How can a small protein grip a surface where oily side chains sit among charged ones? This site on an N-acetyltransferase from Lactobacillales presents aromatic and aliphatic groups on a helical surface, with glutamates, lysines and arginine nearby. A binder has to cover the nonpolar groups while leaving the charges with either a partner or access to water.

Target sequence: MPSIERTTIGSEEWQRAASIYVRYKVFVLERGIAKEDEFDQNDTEGRVYANLFIGEEPVSTGRFLPVGPGQARLTRIATLPNFRGKGYGKMIISSLEAYAREAGFHQLNIHSELTAKTFYESVGYQATSEVYQEDGEWCQTLTKFI

Starting minibinder, 80 residues: MEEKLKKAFEELGILDSGDADKEFAFYILSPIYRAYGEELEKAGLTPEDVAQMVKDGNSDEIFLKVIYAAIKILEARKAQ

The predicted pose of the binder on its target:
Amino acid sequence: MPSIERTTIGSEEWQRAASIYVRYKVFVLERGIAKEDEFDQNDTEGRVYANLFIGEEPVSTGRFLPVGPGQARLTRIATLPNFRGKGYGKMIISSLEAYAREAGFHQLNIHSELTAKTFYESVGYQATSEVYQEDGEWCQTLTKFI
Amino acid sequence: MEEKLKKAFEELGILDSGDADKEFAFYILSPIYRAYGEELEKAGLTPEDVAQMVKDGNSDEIFLKVIYAAIKILEARKAQ
């Protein structure tokens, strides 16, 4: 059944703030990443964020990062702990992909921690690199052509 | 308005309190006050009151109020 979920995508400051709210709770508070490492130079004016709201609270987010002609990374995908397992991450990915298609992108990459790899594979991403270590975490680049 | 928010946080001792959540609240709120601070203040979300809410441990409540107010401010700008 449809729920009261509402997704938004765009580059307004409130969309960035909503994304930062979710990312702070997940990456900084829950996972212990230093805030200086989580919030980087790519959180600037004009950056596109997808957010999913339940009522007035943003509960899932993702950041769209162009990296070349027709190529972008989906970054900073996060869902608040109490809202996991409900398909919200897939809705965020779908929203970012729809934006990407309309904006003329044809290749999307995700630098996935191995613990999240199965989730991204379930929405059509495939490994395109060897496993590597980034900031003490085992990662792999996953790619989807859209 | 961003500088007024910083001053309010400093005056309440938040920025050197040792409480990482309260110190980080400035990072989240500062860009919103740069973009919408005059309208937020007119709507009753003054830098001083916001800083007090953070000091008192109500950061989540004030984040959501400020984000929601910013949405309404932007909607009003676009309707002009």
């Amino acid at each position: 059944m449809p729920s009261i979920e509402r997704t938004t995508i765009g580059s307004e400051e409130w969309q960035r703030a909503a994304s930062i709210y979710v990312r702070y709770k997940v990456f900084v508070l829950e996972r212990g990443i230093a805030k200086e490492d989580e919030f980087d130079q790519n959180d600037t004016e004009g950056r596109v964020y997808a957010n999913l709201f339940i009522g007035e609270e943003p509960v899932s987010t993702g950041r769209f990062l162009p990296v070349g002609p027709g190529q972008a990374r989906l970054t900073r995908i996060a869902t608040l702990p109490n809202f996991r397992g409900k398909g919200y991450g897939k809705m965020i990915i779908s929203s970012l992909e729809a934006y990407a298609r309309e904006a003329g992108f044809h290749q999307l990459n995700i630098h996935s921690e191995l613990t999240a790899k199965t989730f991204y594979e379930s929405v059509g991403y495939q490994a395109t690199s060897e496993v590597y270590q980034e900031d003490g975490e085992w990662c792999q680049t996953l790619t989807k052509f859209i | 308005m961003e500088e007024k928010l910083k001053k309010a946080f400093e005056e309440l001792g938040i920025l050197d309190s040792g409480d990482a959540d309260k110190e980080f609240a400035f990072y989240i709120l500062s860009p919103i006050y740069r973009a919408y601070g005059e309208e937020l203040e007119k709507a009753g979300l003054t830098p001083e009151d916001v800083a007090q809410m953070v000091k008192d441990g109500n950061s989540d409540e004030i984040f959501l109020k400020v984000i929601y107010a910013a949405i309404k401010i932007l909607e009003a700008r676009k309707a002009q």

The binder meets the site with its helices 2 and 4. Every structure here is predicted, and every verdict on binding is computed from those structures rather than measured. Mutations are always in the binder, and each variant is made from, and compared with, the best design so far.

What does K78R, in helix 4, do to the starting design?

Result: Affinity is expected to stay about the same. The lysine only grazes target E12, whereas arginine forms a salt bridge with it, and binder F63 gains contact with target A17. A charge pair may earn little when it competes with water. The mutation is not kept.

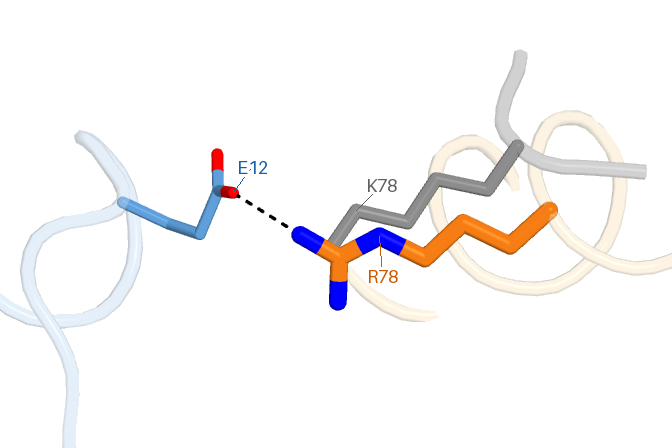
K78R beside target E12, with the old side chain in gray, the new one in orange and target residues in blue. Only one of the repeated predictions is pictured each time, with dashes for its possible hydrogen bonds; the text follows the consensus of the predictions, so the two can differ.

What happens when D60E lengthens an acidic side chain in helix 4?

Result: No real change in affinity is predicted, so D60 stays. Both acids pair with target K25. Glutamate adds a hydrogen bond to target Y21 but also approaches the negative charge of target E57, and the two effects may cancel.

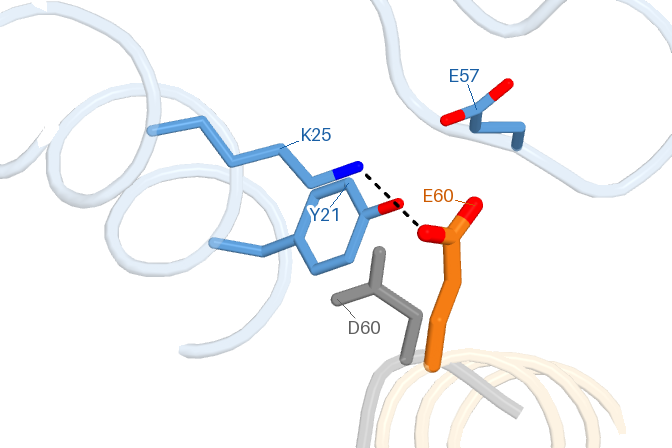
D60E with target Y21, K25 and E57.

How does I71M, also in helix 4, fare?

Result: This mutation is expected to enhance affinity and is carried forward. Both side chains rest against target W14, though unbranched methionine may let the helices settle differently. Binder D21 gains a salt bridge to target K35, binder I28 reaches target A17, and binder I32 replaces A35 against target E13.

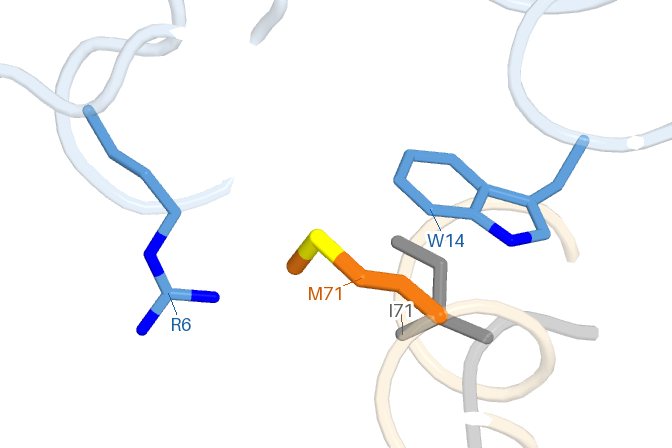
I71M with target R6 and W14.

What follows from L64I + M71E, both in helix 4?

Result: Enhanced affinity is expected, and both mutations are kept. I64 retains the leucine's contacts with target Y21 and E57 and trades target P58 for E56. E71 still lies against target W14 and adds a salt bridge to target R6, while the bridge from binder D21 to target K35 disappears. This variant cannot separate the two contributions.

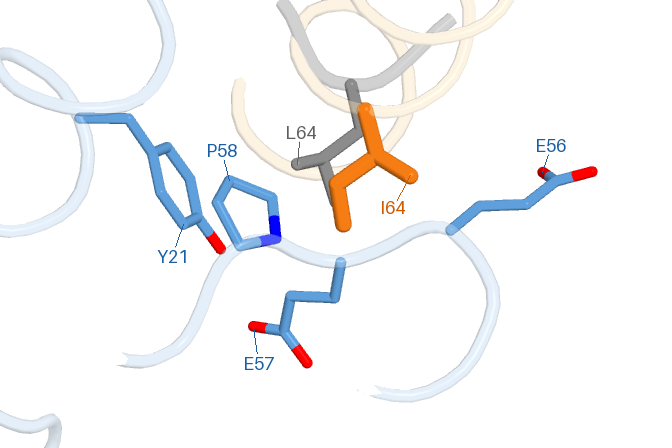
L64I with target Y21, E56, E57 and P58.

How does I32L + A70S, one mutation in each contacting helix, compare?

Result: The pair is expected to enhance affinity and joins the best design so far. In helix 2, L32 keeps the isoleucine's contacts with target W14 and A17 and adds target E13. S70 merely brushes target W14, which alanine packed against. Binder Y36 now meets target E13, and binder K78 pairs with target E12. Leucine's shape may suit this patch, though neither mutation is tested alone.

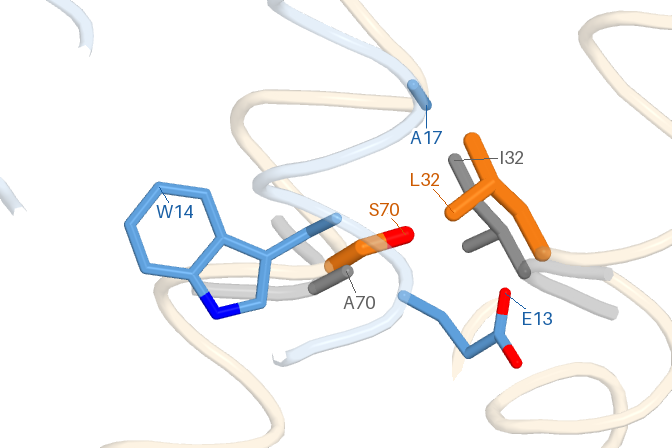
I32L + A70S with target E13, W14 and A17.

What is the effect of I28W + S70I?

Result: A large reduction in affinity is expected, and the variant is dropped. In helix 2, I28 lies against target I20, whereas tryptophan sits against target Y21 and Y24. I70 makes fuller contact with target W14 than serine does. Meanwhile binder I64 loses target Y21, and binder I67 shifts from target A17 and A18 to W14 and F53. The added bulk plausibly displaces helix 4.

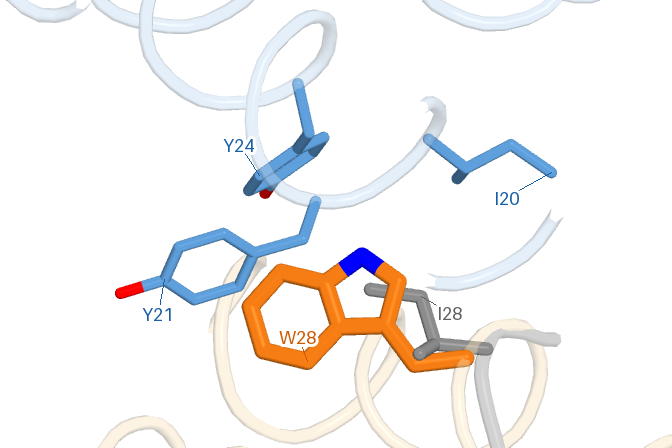
I28W with target I20, Y21 and Y24.

What if Y27H exchanges one ring for another in helix 2?

Result: Predicted affinity hardly moves, and Y27 remains. Tyrosine touches target I20 and F39, while histidine finds no lasting partner. That packing therefore appears dispensable.

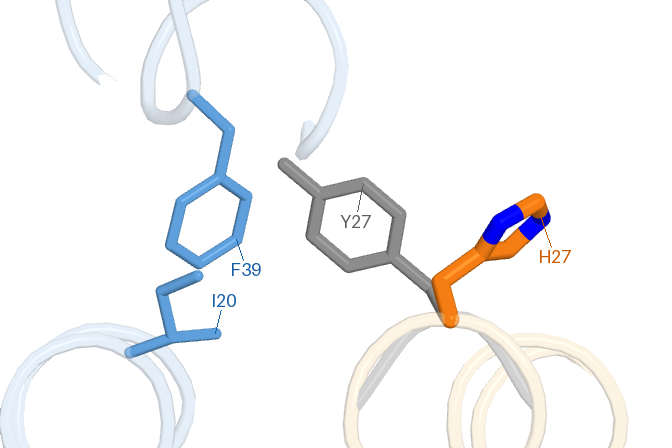
Y27H with target I20 and F39.

Where does F63L + L74A, in helix 4, leave the design?

Result: Together these are expected to enhance affinity, and both are carried forward. Leucine takes over the phenylalanine's contact with target Y21. L74 packs against target E12, whereas alanine only skims E12 and W14. Elsewhere, binder I28 reaches target Y21, and binder Y36 forms hydrogen bonds to the backbone of target E13 and W14. Smaller side chains in helix 4 may allow helix 2 to seat more closely.

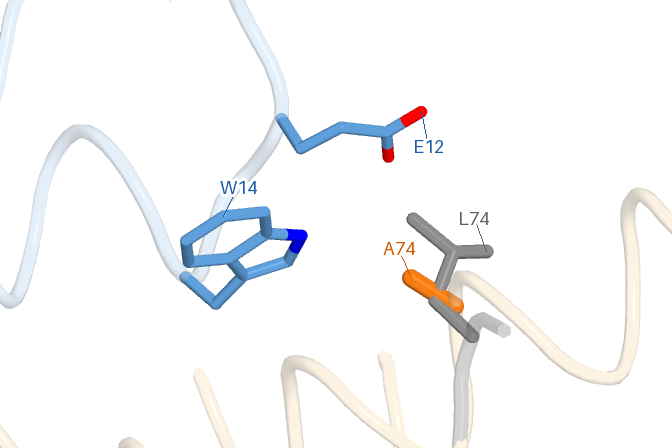
L74A with target E12 and W14.

What comes of introducing two small polar residues with Y27T + I64N?

Result: Expected affinity is essentially unchanged, so neither is adopted. Threonine gives up the tyrosine's contact with target I20. Asparagine stays against target E56 and E57 and replaces the isoleucine's packing on target Y21 with a hydrogen bond. Position 64 seems able to accommodate a neutral polar group.

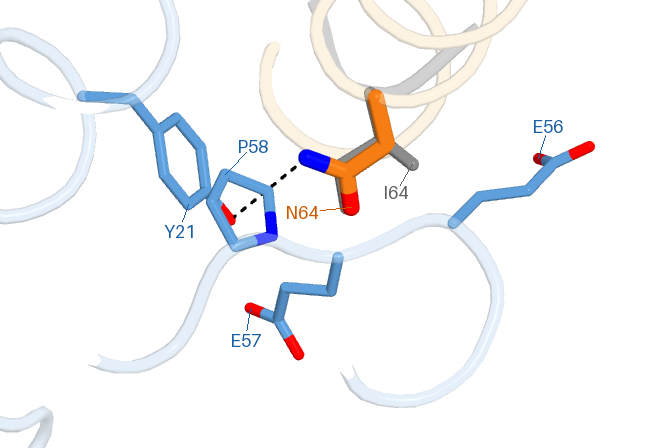
I64N with target Y21, E56, E57 and P58.

How does the design respond to I64K + E71I?

Result: This combination is expected to reduce affinity and is set aside. Lysine keeps contact with target Y21 and E57 but loses E56, forming no salt bridge with either acid. I71 touches target W14 and F53, and binder E75 takes over the bridge to target R6. Binder Y36 also loses its hydrogen bond to target E13. An unpaired lysine at the interface could be costly, but the contacts do not single out a cause.

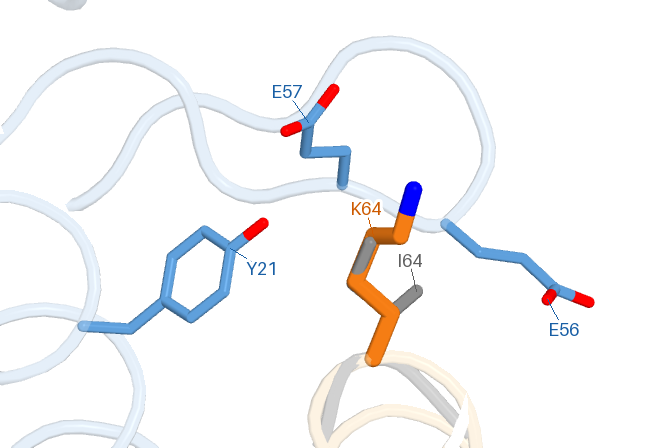
I64K with target Y21, E56 and E57.

What does Y36K + D60Q do?

Result: Reduced affinity is expected, so the best design so far stands. In helix 2, Y36 both covers target E13 and W14 and hydrogen-bonds to their backbone; lysine offers a salt bridge to target E12 instead. Q60 turns the salt bridge with target K25 into a hydrogen bond and lies against target Y21 and K25. Losing the tyrosine's double role is a plausible cost, although the lost charge at 60 may contribute.

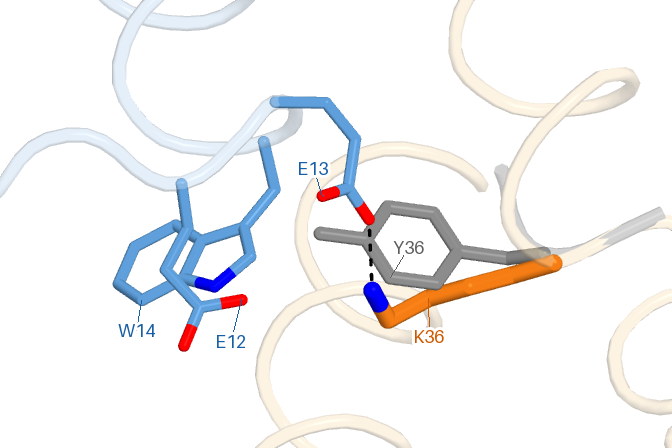
Y36K with target E12, E13 and W14.

And F24V + A35K, both in helix 2?

Result: The variant is predicted to bind about as well as the best design so far and is not kept. Valine retains the phenylalanine's contacts with target Y24 and F39 but misses I20, and the new lysine touches target E13 as alanine does. Binder Y36 loses its backbone hydrogen bonds. Compensation may come from binder D21, which engages target Y24 more fully, and binder E23, which pairs with target K35.

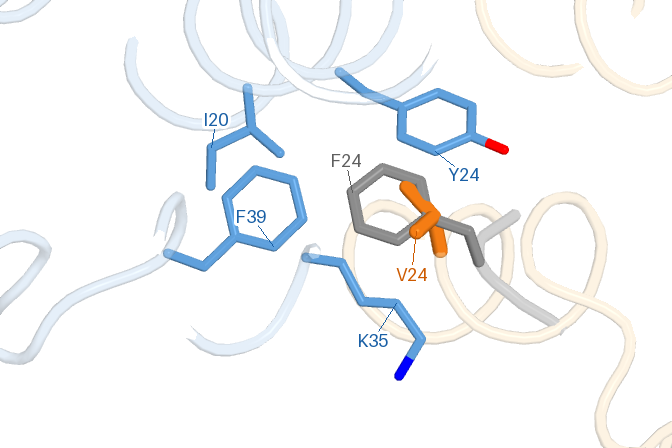
F24V with target I20, Y24, K35 and F39.

What happens when E71K reverses a charge in helix 4?

Result: Little change in affinity is expected, and E71 stays. Lysine forfeits the salt bridge to target R6 but keeps target W14 and adds F53, while binder I67 gains target Y21 and F53. Either the bridge is worth little or the extra packing makes up for it.

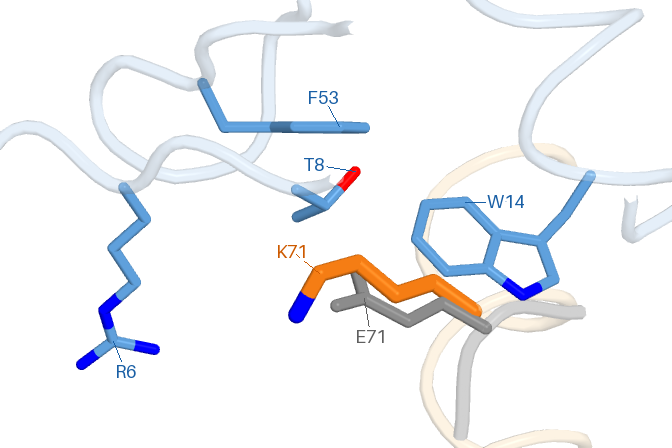
E71K with target R6, T8, W14 and F53.

How does helix 2 fare with two new acids, F24D + Y36E?

Result: These mutations are expected to reduce affinity and are discarded. Aspartate hydrogen-bonds to target Y24 and pairs with target K35, but abandons the phenylalanine's contacts with target I20 and F39. E36 has no stable contact to replace the tyrosine's hold on target E13 and W14. Binder D21, Y27 and I28 lose interactions too. The new polar contacts apparently cannot repay the lost packing.

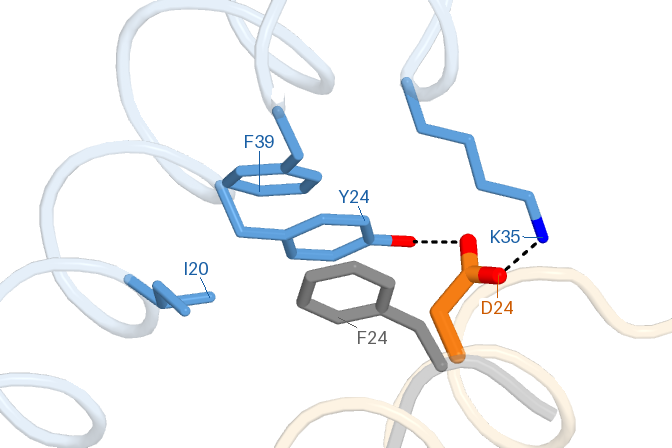
F24D with target I20, Y24, K35 and F39.

What difference does I64H make?

Result: Affinity is expected to hold roughly level, leaving I64 in place. Histidine touches the same target residues, Y21, E56 and E57, and adds a hydrogen bond to Y21. As with asparagine, that bond may only repay the cost of taking a polar group out of water.

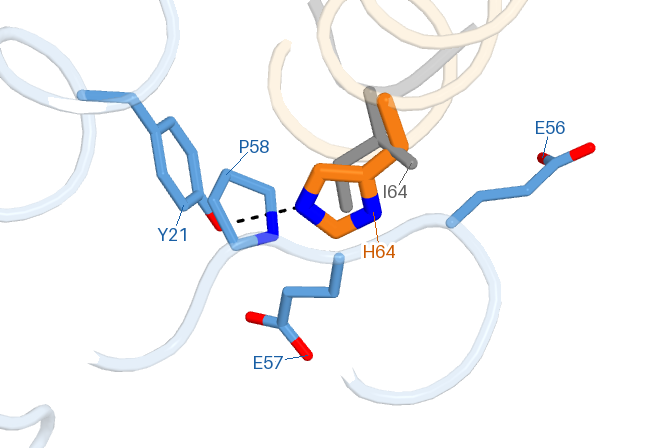
I64H with target Y21, E56, E57 and P58.

What about A74V, in helix 4?

Result: The mutation is predicted to be about neutral for affinity, so alanine is retained. Valine rests against target E12 and W14, which alanine scarcely reaches, and binder S70 also closes on target W14. More contact here seems to bring no net benefit.

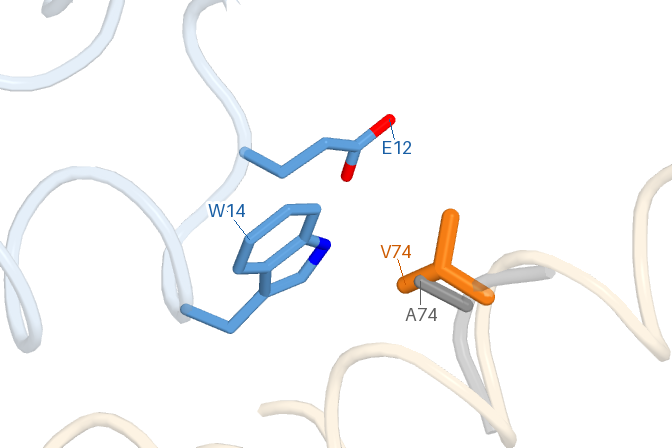
A74V with target E12 and W14.

How does L63A + I67E, in the same helix, turn out?

Result: It is expected to reduce affinity sharply and is rejected. Alanine loses the leucine's contact with target Y21. I67 covers target A17 and A18, whereas glutamate leaves them and only grazes target K25. Binder D21, I28 and L32 also lose interactions. Alanine methyl groups offer a carboxylate no partner, so the pair probably breaks up a nonpolar core, though each mutation's share is unknown.

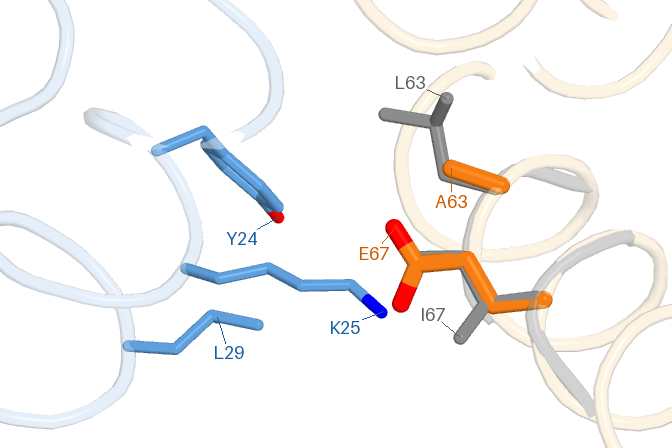
L63A + I67E with target Y24, K25 and L29, the old binder laid onto the new pose.

What is the outcome of R34G + E71Q?

Result: Predicted affinity remains much the same, and neither mutation is kept. Position 34, in helix 2, has no persistent target contact as arginine or glycine. Glutamine stays against target W14 and replaces the salt bridge to target R6 with a hydrogen bond, again suggesting that position 71 does not need a negative charge.

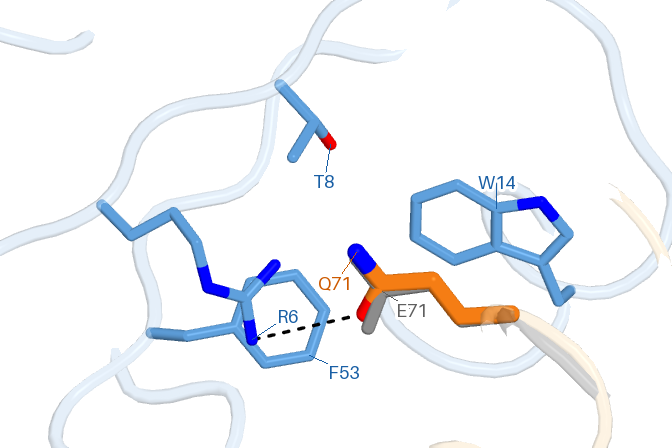
E71Q with target R6, T8, W14 and F53.

The best design overall carries I32L + F63L + L64I + A70S + I71E + L74A relative to the start. Together these mutations are expected to enhance affinity greatly, and the interface is predicted with confidence.

Final sequence: MEEKLKKAFEELGILDSGDADKEFAFYILSPLYRAYGEELEKAGLTPEDVAQMVKDGNSDEILIKVIYASEKIAEARKAQ

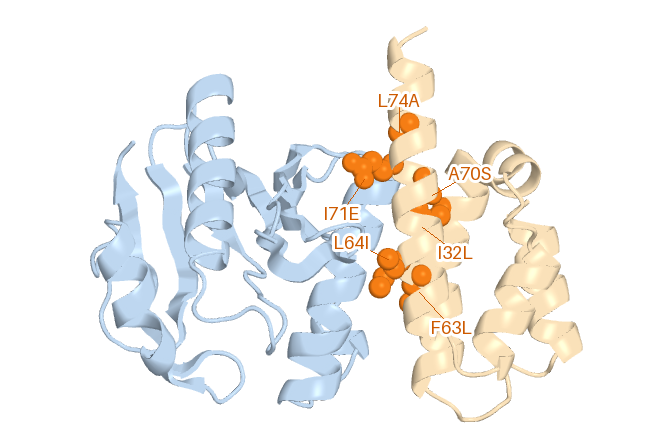
The whole final complex, with the target in pale blue, the binder in pale orange and side chains that differ from the start as orange spheres.

For this target, the predictions favor a core of medium-sized aliphatic side chains: binder I28 on target I20 and Y21, binder L32 on target E13, W14 and A17, binder L63 on target Y21, and binder I67 over target A17 and A18. They also favor keeping tyrosine at binder position 36, against target E13 and W14. Both variants that replace it with a charged residue fare worse, although its hydrogen bonds can be lost without a net penalty.

Around that core there is more freedom. Binder position 24 accepts phenylalanine or valine against target Y24 and F39, position 60 takes either acid opposite target K25, and position 64 takes isoleucine, asparagine or histidine. Position 71 appears to suit a long, flexible side chain along target W14, whatever its charge. Small residues suffice at binder positions 70 and 74, and positions 27 and 34 tolerate substitution.

The warnings all come from paired mutations. The predictions argue most strongly against adding bulk at binder positions 28 and 70 together, and against trimming 63 while placing a charge at 67. They also disfavor lysine at 64 combined with isoleucine at 71, and trading the aromatic packing of helix 2 for charged side chains, even when these make new salt bridges.